# A nanobody at the surface of a PC4-like domain

The starting design was a 123-residue nanobody, modelled with its three CDR loops and part of its framework against the transcriptional coactivator p15 (PC4) C-terminal domain-containing protein of Desulfobacca acetoxidans. All structures and binding effects described here were predicted by computer, and none was measured in a laboratory.

Target sequence: MVKDHDIQVGEVVKSARQTLRFSLRIFKGTKFIDIRTFSPLTEGGEPKPTAKGVSVPPHLWPEFRKVLARVDKALCEQKWLDEEDLCGDEG

Starting nanobody: QVQLQESGGGLVQAGGSLRLSCAASGQTDSTYAMGWFRQAPGKEREFVALIWFIPGGTYYADSVQGRFTISRDNAETTVYLQMNSLKPEDTAVYYCAAAVDDDDNPDGFLIYWGQGTQVTVSS

Co-folded model of the target and the binder:
């Protein structure tokens, strides 16, 4: 049986106390990518997972990435972002 | 409104084992994690272990990793802390905690605490 595993890949800062953490996880033999808000449970403590997040099976990740690219285009079309590198004509 | 009832504390010789239990009752539907903290005299309350429910996972303080195991009863909102290879420095009041999803709180959750159960590890 494959041991449980948690590889923290990176974080996006959401606020002073919360981050959005991307992790590669194995839990009870199942592999998944976890994208989840982390916050300290108590003041001064280490961040811990919250209920707010999603888990993605690894085999769906290539399609997930394709959909994220479509989000980039939609953000630019809606003018929610106007970053040159994101909304420009580059791949 | 979550009520937490701890049990299983006591006196044990170094190297021994104890199993703590924490039963949650009340409005437990939004509880997404439960865990244990401990506080020794003159020290701040410190994290011991956490089990979160979906997708699932466990976390342990470095000082207890490999010796303590947190688990959950799927049929009831009860968590357990199996404490093996106990050391005198594990002596503390152990508090059960429940993390509850709460959109009205700026942090997005609230913590409920039990009253604590004493664990004493003698040399």
């Amino acid at each position: 049986m494959v041991k449980d595993h948690d590889i923290q890949v990176g974080e996006v800062v959401k606020s002073a106390r919360q981050t959005l953490r991307f992790s590669l996880r194995i839990f009870k033999g199942t592999k998944f990518i976890d994208i989840r808000t982390f916050s300290p449970l108590t003041e001064g403590g280490e961040p811990k997972p919250t209920a707010k997040g999603v888990s993605v099976p690894p085999h769906l990740w290539p399609e997930f990435r394709k959909v994220l690219a479509r989000v980039d285009k939609a953000l630019c079309e809606q003018k929610w972002l106007d970053e040159e590198d994101l909304c420009g004509d580059e791949g | 409104q979550v009520q937490l009832q701890e049990s299983g504390g006591g006196l044990v010789q170094a190297g021994g084992s104890l199993r703590l239990s924490c039963a949650a009752s009340g409005q437990t539907d939004s509880t997404y994690a439960m865990g244990w903290f401990r506080q020794a005299p003159g020290k701040e309350r410190e994290f011991v272990a956490l089990i979160w429910f979906i997708p699932g996972g466990t976390y342990y303080a470095d000082s207890v990793q490999g010796r303590f195991t947190i688990s959950r009863d799927n049929a009831e909102t009860t968590v357990y802390l199996q404490m093996n290879s106990l050391k005198p420095e594990d002596t503390a009041v152990y508090y059960c905690a429940a993390a509850v999803d709460d959109d009205d709180n700026p942090d997005g959750f609230l913590i409920y605490w039990g009253q604590g159960t004493q664990v004493t590890v003698s040399s």

Residues are numbered sequentially along each chain, not by an antibody scheme. The nanobody's L50, F109 and I111 gathered around target L41, while its framework residues F37, F47 and W113 met target T42 and K48. In CDR1, Y32 lay against target T50 and A51. CDR2 reached from target P49 to the strand residues R25, F32 and R36, and in CDR3, D101 and D103 formed salt bridges with target K52.

Each step made one or more replacements in the nanobody and was compared with the working design, the best one found up to that point.

## The target loop from K48 to K52 and its neighbours

Step 1, Y32->F + P55->F + D107->N, underperformed the starting design in silico. Originally, Y32 had rested on target T50 and A51, P55 had touched target F32, and D107 had made a backbone hydrogen bond to target Q18. The variant could not be placed reliably, so neither its new contacts nor the replacement responsible could be identified.

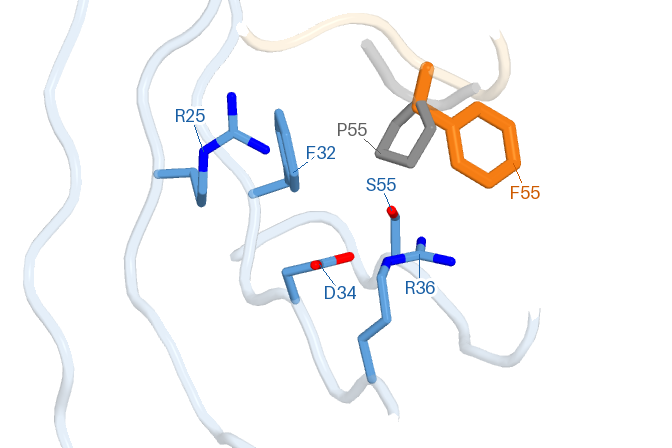
P55->F, with the variant laid onto the earlier pose near target R25, F32 and R36, showing the old side chain in gray, the new one in orange and target residues in blue. Throughout, dashed lines are the polar contacts of just the one model drawn; only those that persist from model to model count as bonds in the text.

In step 2, D103->W also underperformed in silico. Aspartate had paired with target K52, a salt bridge that neutral, bulky tryptophan cannot form. The lost charge or the added size may have mattered, but the model gave no trustworthy pose to tell them apart.

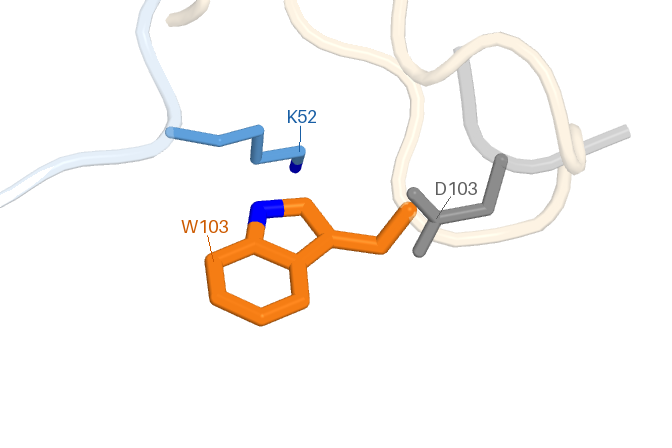
D103->W beside target K52.

Step 3 combined Y32->D + L50->R + I111->N and underperformed by a wide margin in silico. The old side chains had covered target T50, A51, L41 and K48, and the new complex was too uncertain to interpret. Putting charged or polar groups on largely nonpolar contacts plausibly carried a cost, since such groups give up water when buried.

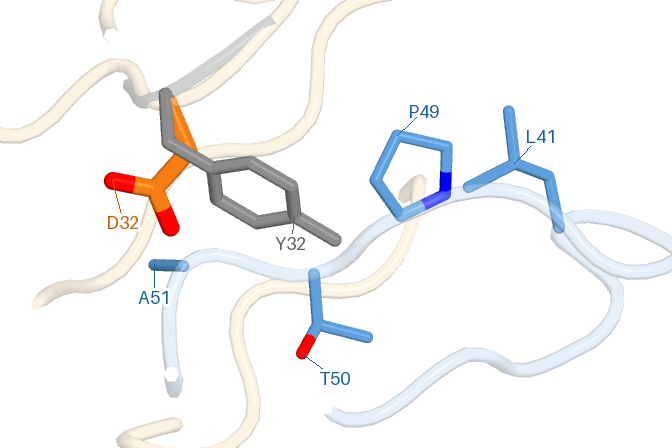
Y32->D, with the variant laid onto the earlier pose near target P49, T50 and A51.

Y32->R + L50->T + W52->Q, in step 4, greatly underperformed in silico. Besides the contacts of Y32 and L50, this disturbed the place where W52 had lain against target R36 and P49. No dependable pose emerged. Again the combination had traded hydrophobic surface for polar groups, a possible reason for the result.

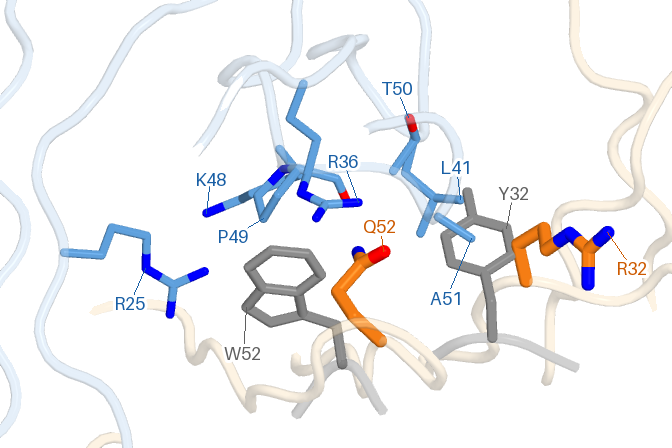
W52->Q and Y32->R near target R36, P49, T50 and A51.

Step 5, Y32->F + W52->L + D103->E, underperformed in silico. Phenylalanine preserved the contacts with target T50 and A51, leucine kept target P49 but no longer reached R36, and glutamate failed to hold the salt bridge to target K52 despite its unchanged charge.

Elsewhere, the nanobody's L50 gained target P49, P55 gained R36, and P106 made a backbone hydrogen bond to K52, while Y59 lost K48. With so much shifting together, no single replacement could be blamed.

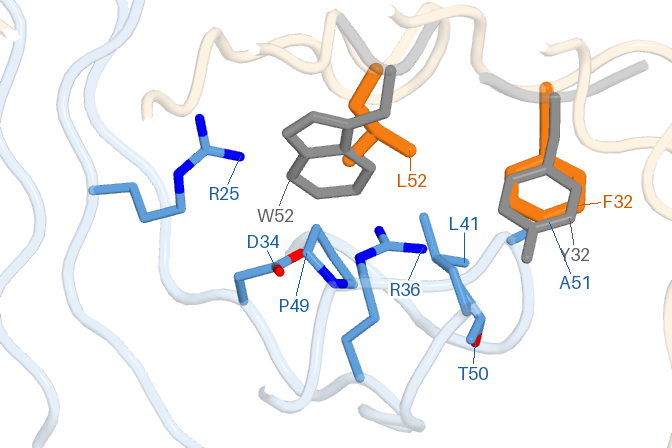
W52->L and Y32->F near target R36, P49, T50 and A51.

## CDR2 and the patch around target L41

In step 6, I54->D outperformed the starting design in silico and became the working design. Both the old and the new side chain only grazed target R36, so the contacts did not explain the gain. Aspartate may have suited a mostly exposed position near a positively charged surface, although no salt bridge appeared.

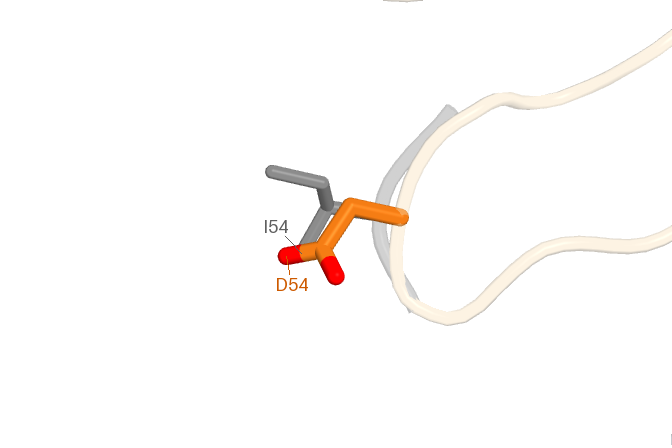
I54->D, with no target residue close enough to be drawn.

Step 7, L50->F + W52->L + A99->L, outperformed the working design in silico, and all three replacements were carried forward. Phenylalanine at 50 retained target L41 and K48 and added P49. Leucine at 52 kept target P49 and gave up R36, which the nanobody's P55 now touched. Leucine at 99 settled against target L41, which alanine had scarcely reached.

Fuller hydrophobic coverage of target L41 and P49 was a reasonable explanation, but the credit belonged to the set. W52->L had also been part of step 5, which shows how little a combination reveals about any one member.

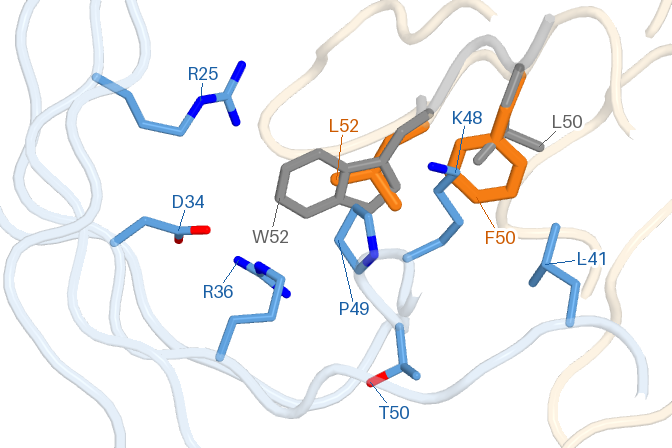
L50->F and W52->L near target R36, L41, K48 and P49.

With Y32->S + P55->W + F109->M, step 8 heavily underperformed in silico. Y32 had covered target T50 and A51, P55 had met target F32 and R36, and F109 had leaned on target L41. The variant removed two aromatic rings and enlarged a compact loop residue, but its placement was too uncertain to separate those effects.

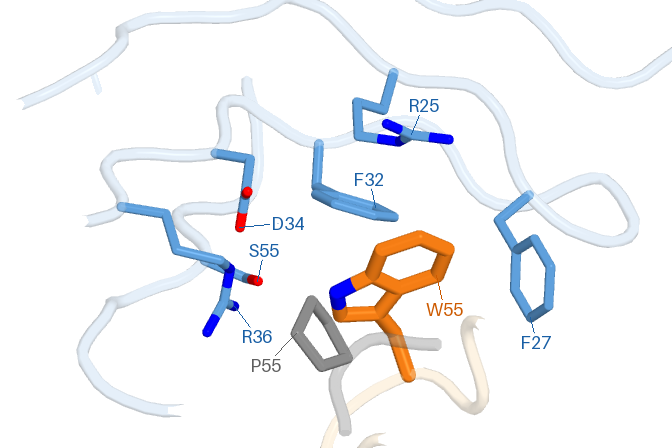
P55->W near target R25, F32 and R36.

Step 9 made G56->W + Y59->M + P106->Q and underperformed severely in silico. Glycine's backbone hydrogen bond to target R25 disappeared, and tryptophan only skimmed R25 and F27. Methionine kept target P49 and added K48, while glutamine lost proline's faint contact with target K52. The nanobody's F109 also gained target S39 and T50. The missing hydrogen bond was one candidate cause, though it was not tested alone.

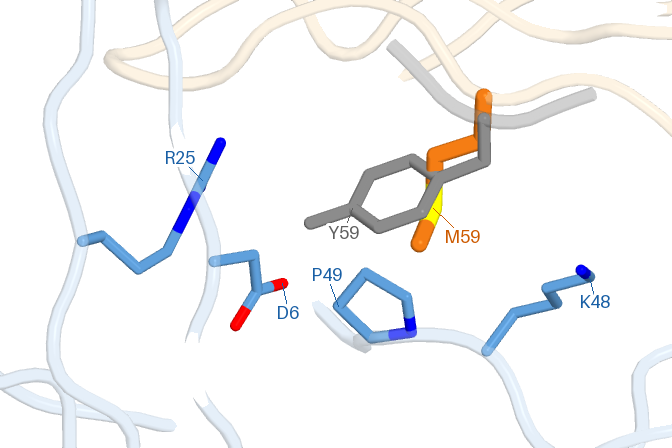
Y59->M near target R25, K48 and P49.

L110->E, in step 10, was about level with the working design in silico and was not kept. Neither leucine nor glutamate made a lasting target contact, which probably explained why such a large chemical change mattered so little.

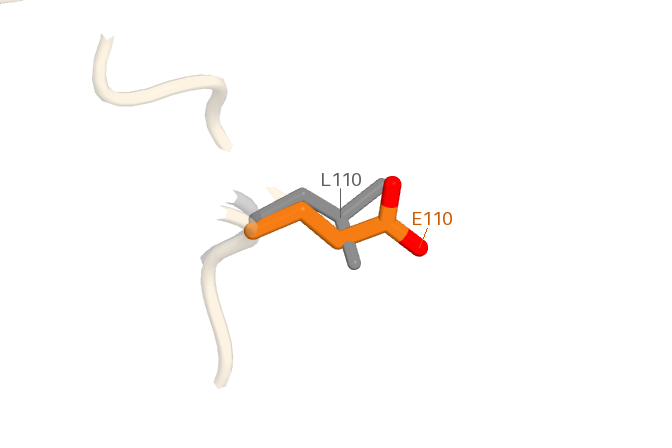
L110->E, with no target residue close enough to be drawn.

## The target's strands and the T50–A51 patch

In step 11, P55->W alone underperformed by a large margin in silico. Proline had sat against target F32 and R36. Tryptophan kept R36 and reached R25 and P49, but left F32. The nanobody's F109 gained target T50, and G56 lost its backbone hydrogen bond to target R25.

The large ring, or the loss of proline's rigidity, probably disturbed this part of CDR2. This replacement could have accounted for much of the loss in step 8.

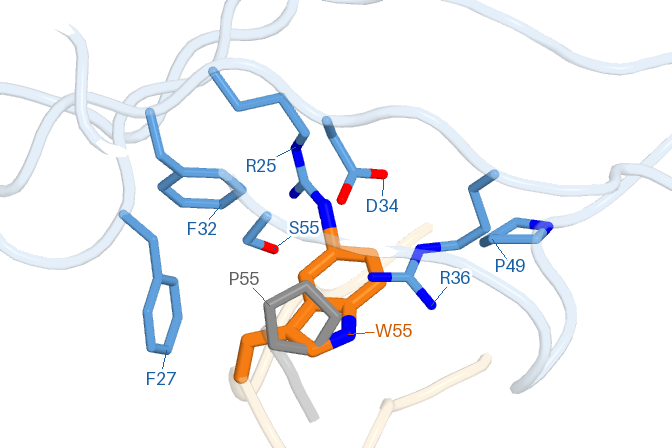
P55->W near target R25, F32, R36 and P49.

Step 12, Y32->I, greatly underperformed in silico. Tyrosine had lain across target T50 and A51, whereas the isoleucine variant had no credible placement. Isoleucine is hydrophobic but shorter and branched near the backbone, so the result suggested that this position needed a particular shape as well as a nonpolar surface.

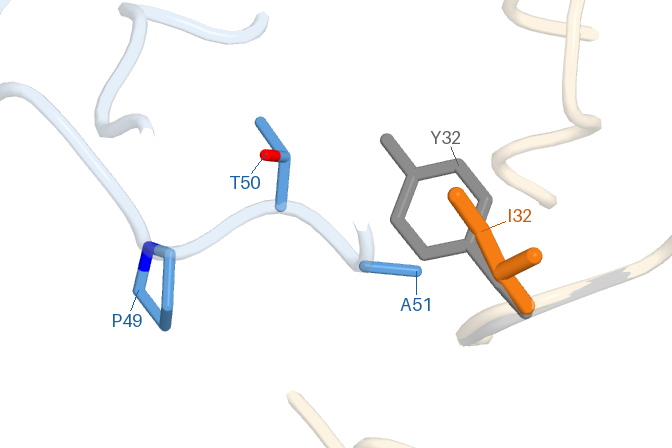
Y32->I near target P49, T50 and A51.

G56->Y + G57->L + F109->L, in step 13, likewise underperformed heavily in silico. G56 had hydrogen-bonded through its backbone to target R25, G57 had brushed R25 and F27, and F109 had covered target L41. The new contacts could not be established. Glycine permits tight turns and close approaches, so losing both may have distorted CDR2, although the change at 109 could also have contributed.

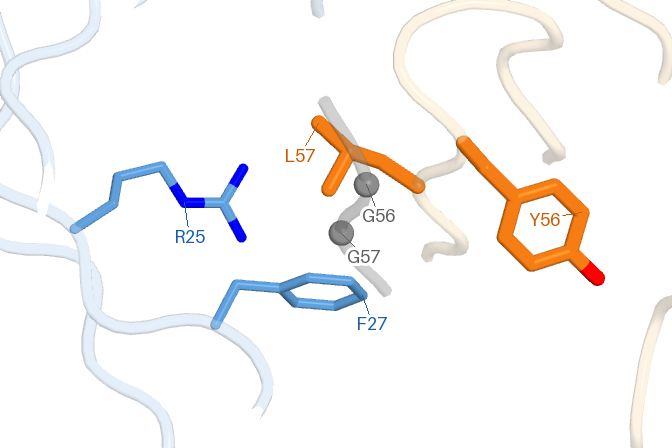
G57->L and G56->Y near target R25 and F27.

In step 14, T58->Y outperformed the working design in silico and took its place. Threonine had hardly reached target F27, whereas the longer tyrosine rested against it. Contact between the aromatic side chains likely supplied the gain, which came even though the nanobody's F50 lost its contact with target K48.

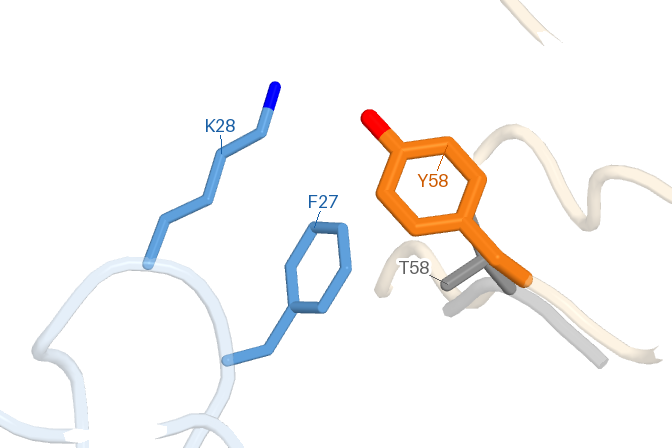
T58->Y beside target F27 and K28.

## CDR3 and the flanking loops

Step 15, L99->R, underperformed in silico. Arginine maintained leucine's contact with target L41 and added hydrogen bonds to target S39 and the backbone of P40. The nanobody's F50 regained target K48 and F109 reached target R17 and P40, but D107 lost its backbone hydrogen bond to target Q18. That loss, or the cost of burying a charge beside L41, may have outweighed the new bonds.

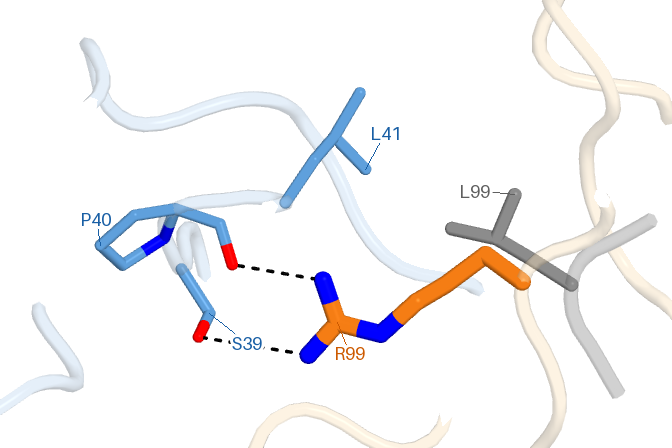
L99->R beside target S39, P40 and L41.

D101->W underperformed in silico in step 16. Aspartate's salt bridge to target K52 gave way to a glancing contact between tryptophan and target A51. The nanobody's F109 gained target T50, but this apparently did not make up for the lost charge pair.

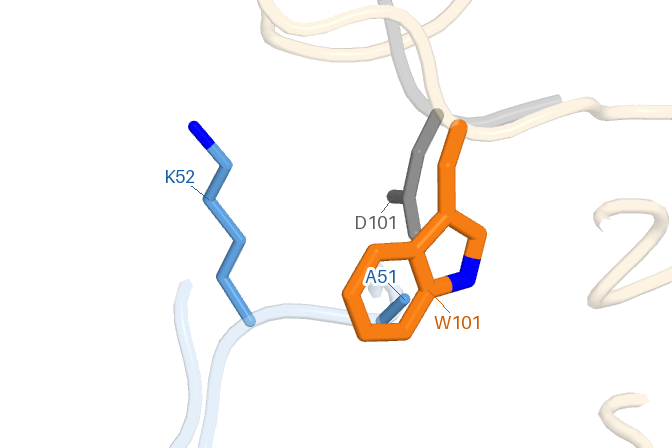
D101->W beside target A51 and K52.

In step 17, G57->F strongly underperformed in silico. Glycine had only lightly touched target R25 and F27, and the variant yielded no reliable pose. A residue with little contact can still be important: here glycine may have provided clearance or a backbone shape that phenylalanine could not. The leucine at this position in step 13 fitted the same interpretation.

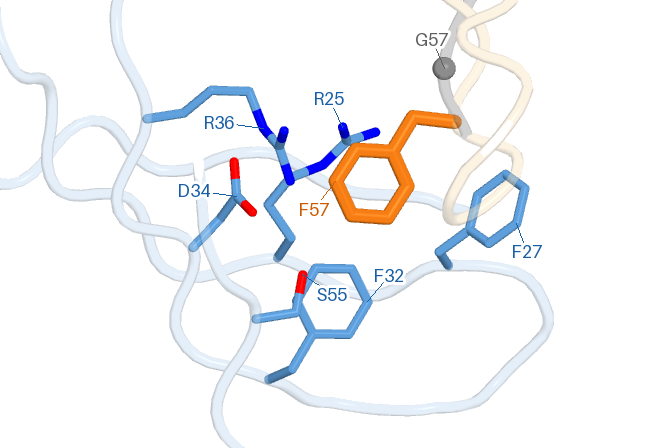
G57->F near target R25, F27 and F32.

Step 18, F109->H, roughly matched the working design in silico and was not adopted. Histidine retained the contact with target L41 and added hydrogen bonding to the backbone of P40 and L41. The nanobody's F50 regained target K48, and D107 gained a backbone hydrogen bond to target S39. These additions may simply have offset the weaker hydrophobic character of the new ring.

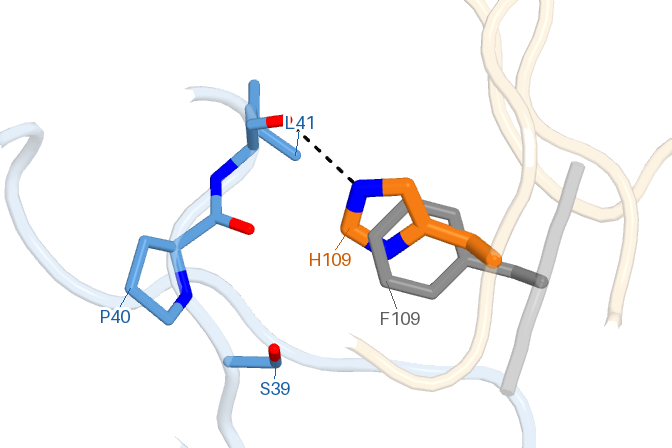
F109->H beside target S39, P40 and L41.

Y32->L, in step 19, underperformed by a wide margin in silico. Leucine held on to target A51 but lost T50. The nanobody's L52 gained target A51, while its F50 lost target P49. As with isoleucine, an aliphatic side chain seemed unable to substitute for the broad, flat ring.

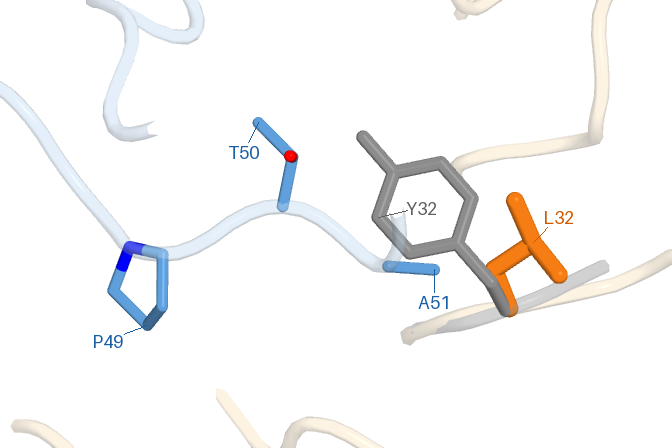
Y32->L near target P49, T50 and A51.

## The whole interface

The best design overall was the one from step 14, carrying L50->F + W52->L + I54->D + T58->Y + A99->L. It far outperformed the starting design in silico, although its predicted interface was only moderately confident.

Final nanobody: QVQLQESGGGLVQAGGSLRLSCAASGQTDSTYAMGWFRQAPGKEREFVAFILFDPGGYYYADSVQGRFTISRDNAETTVYLQMNSLKPEDTAVYYCAALVDDDDNPDGFLIYWGQGTQVTVSS

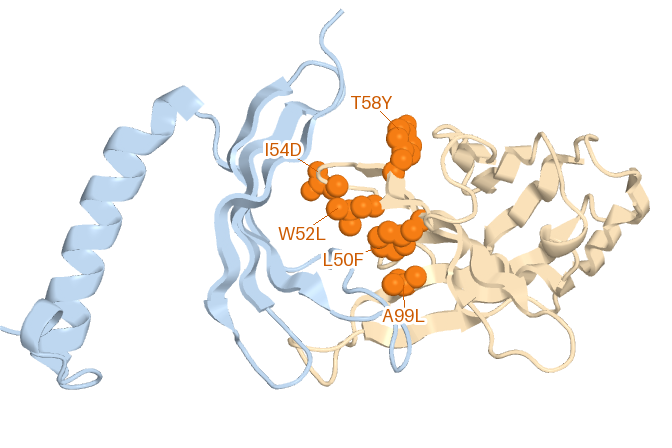
The whole final complex, with the target in pale blue, the nanobody in pale orange and side chains that differ from the start as orange spheres.

The predictions favored hydrophobic coverage of target L41 and P49. The nanobody's F37, F50, L99, F109 and I111 surrounded L41, with histidine tolerated at 109, while its F50, L52 and Y59 covered P49. The framework also held target T42 and K48. Aromatic side chains suited the flanks, with Y32 on target T50 and A51 and Y58 on target F27.

Against the target's strands, the models favored a compact P55–G56–G57 segment in CDR2 that preserved the backbone hydrogen bond to target R25. They also favored aspartate at 54, at 101 opposite target K52, and tentatively at 103. D107 ended with a salt bridge to target K14 and a backbone hydrogen bond to Q18, though it was never tested alone.

The predictions argued against bulky side chains at nanobody positions 55 to 57, aliphatic substitutes for Y32, arginine at 99, and tryptophan in place of D101 or D103. Extra contacts alone did not ensure better predicted binding, particularly when an existing hydrogen bond or salt bridge was lost.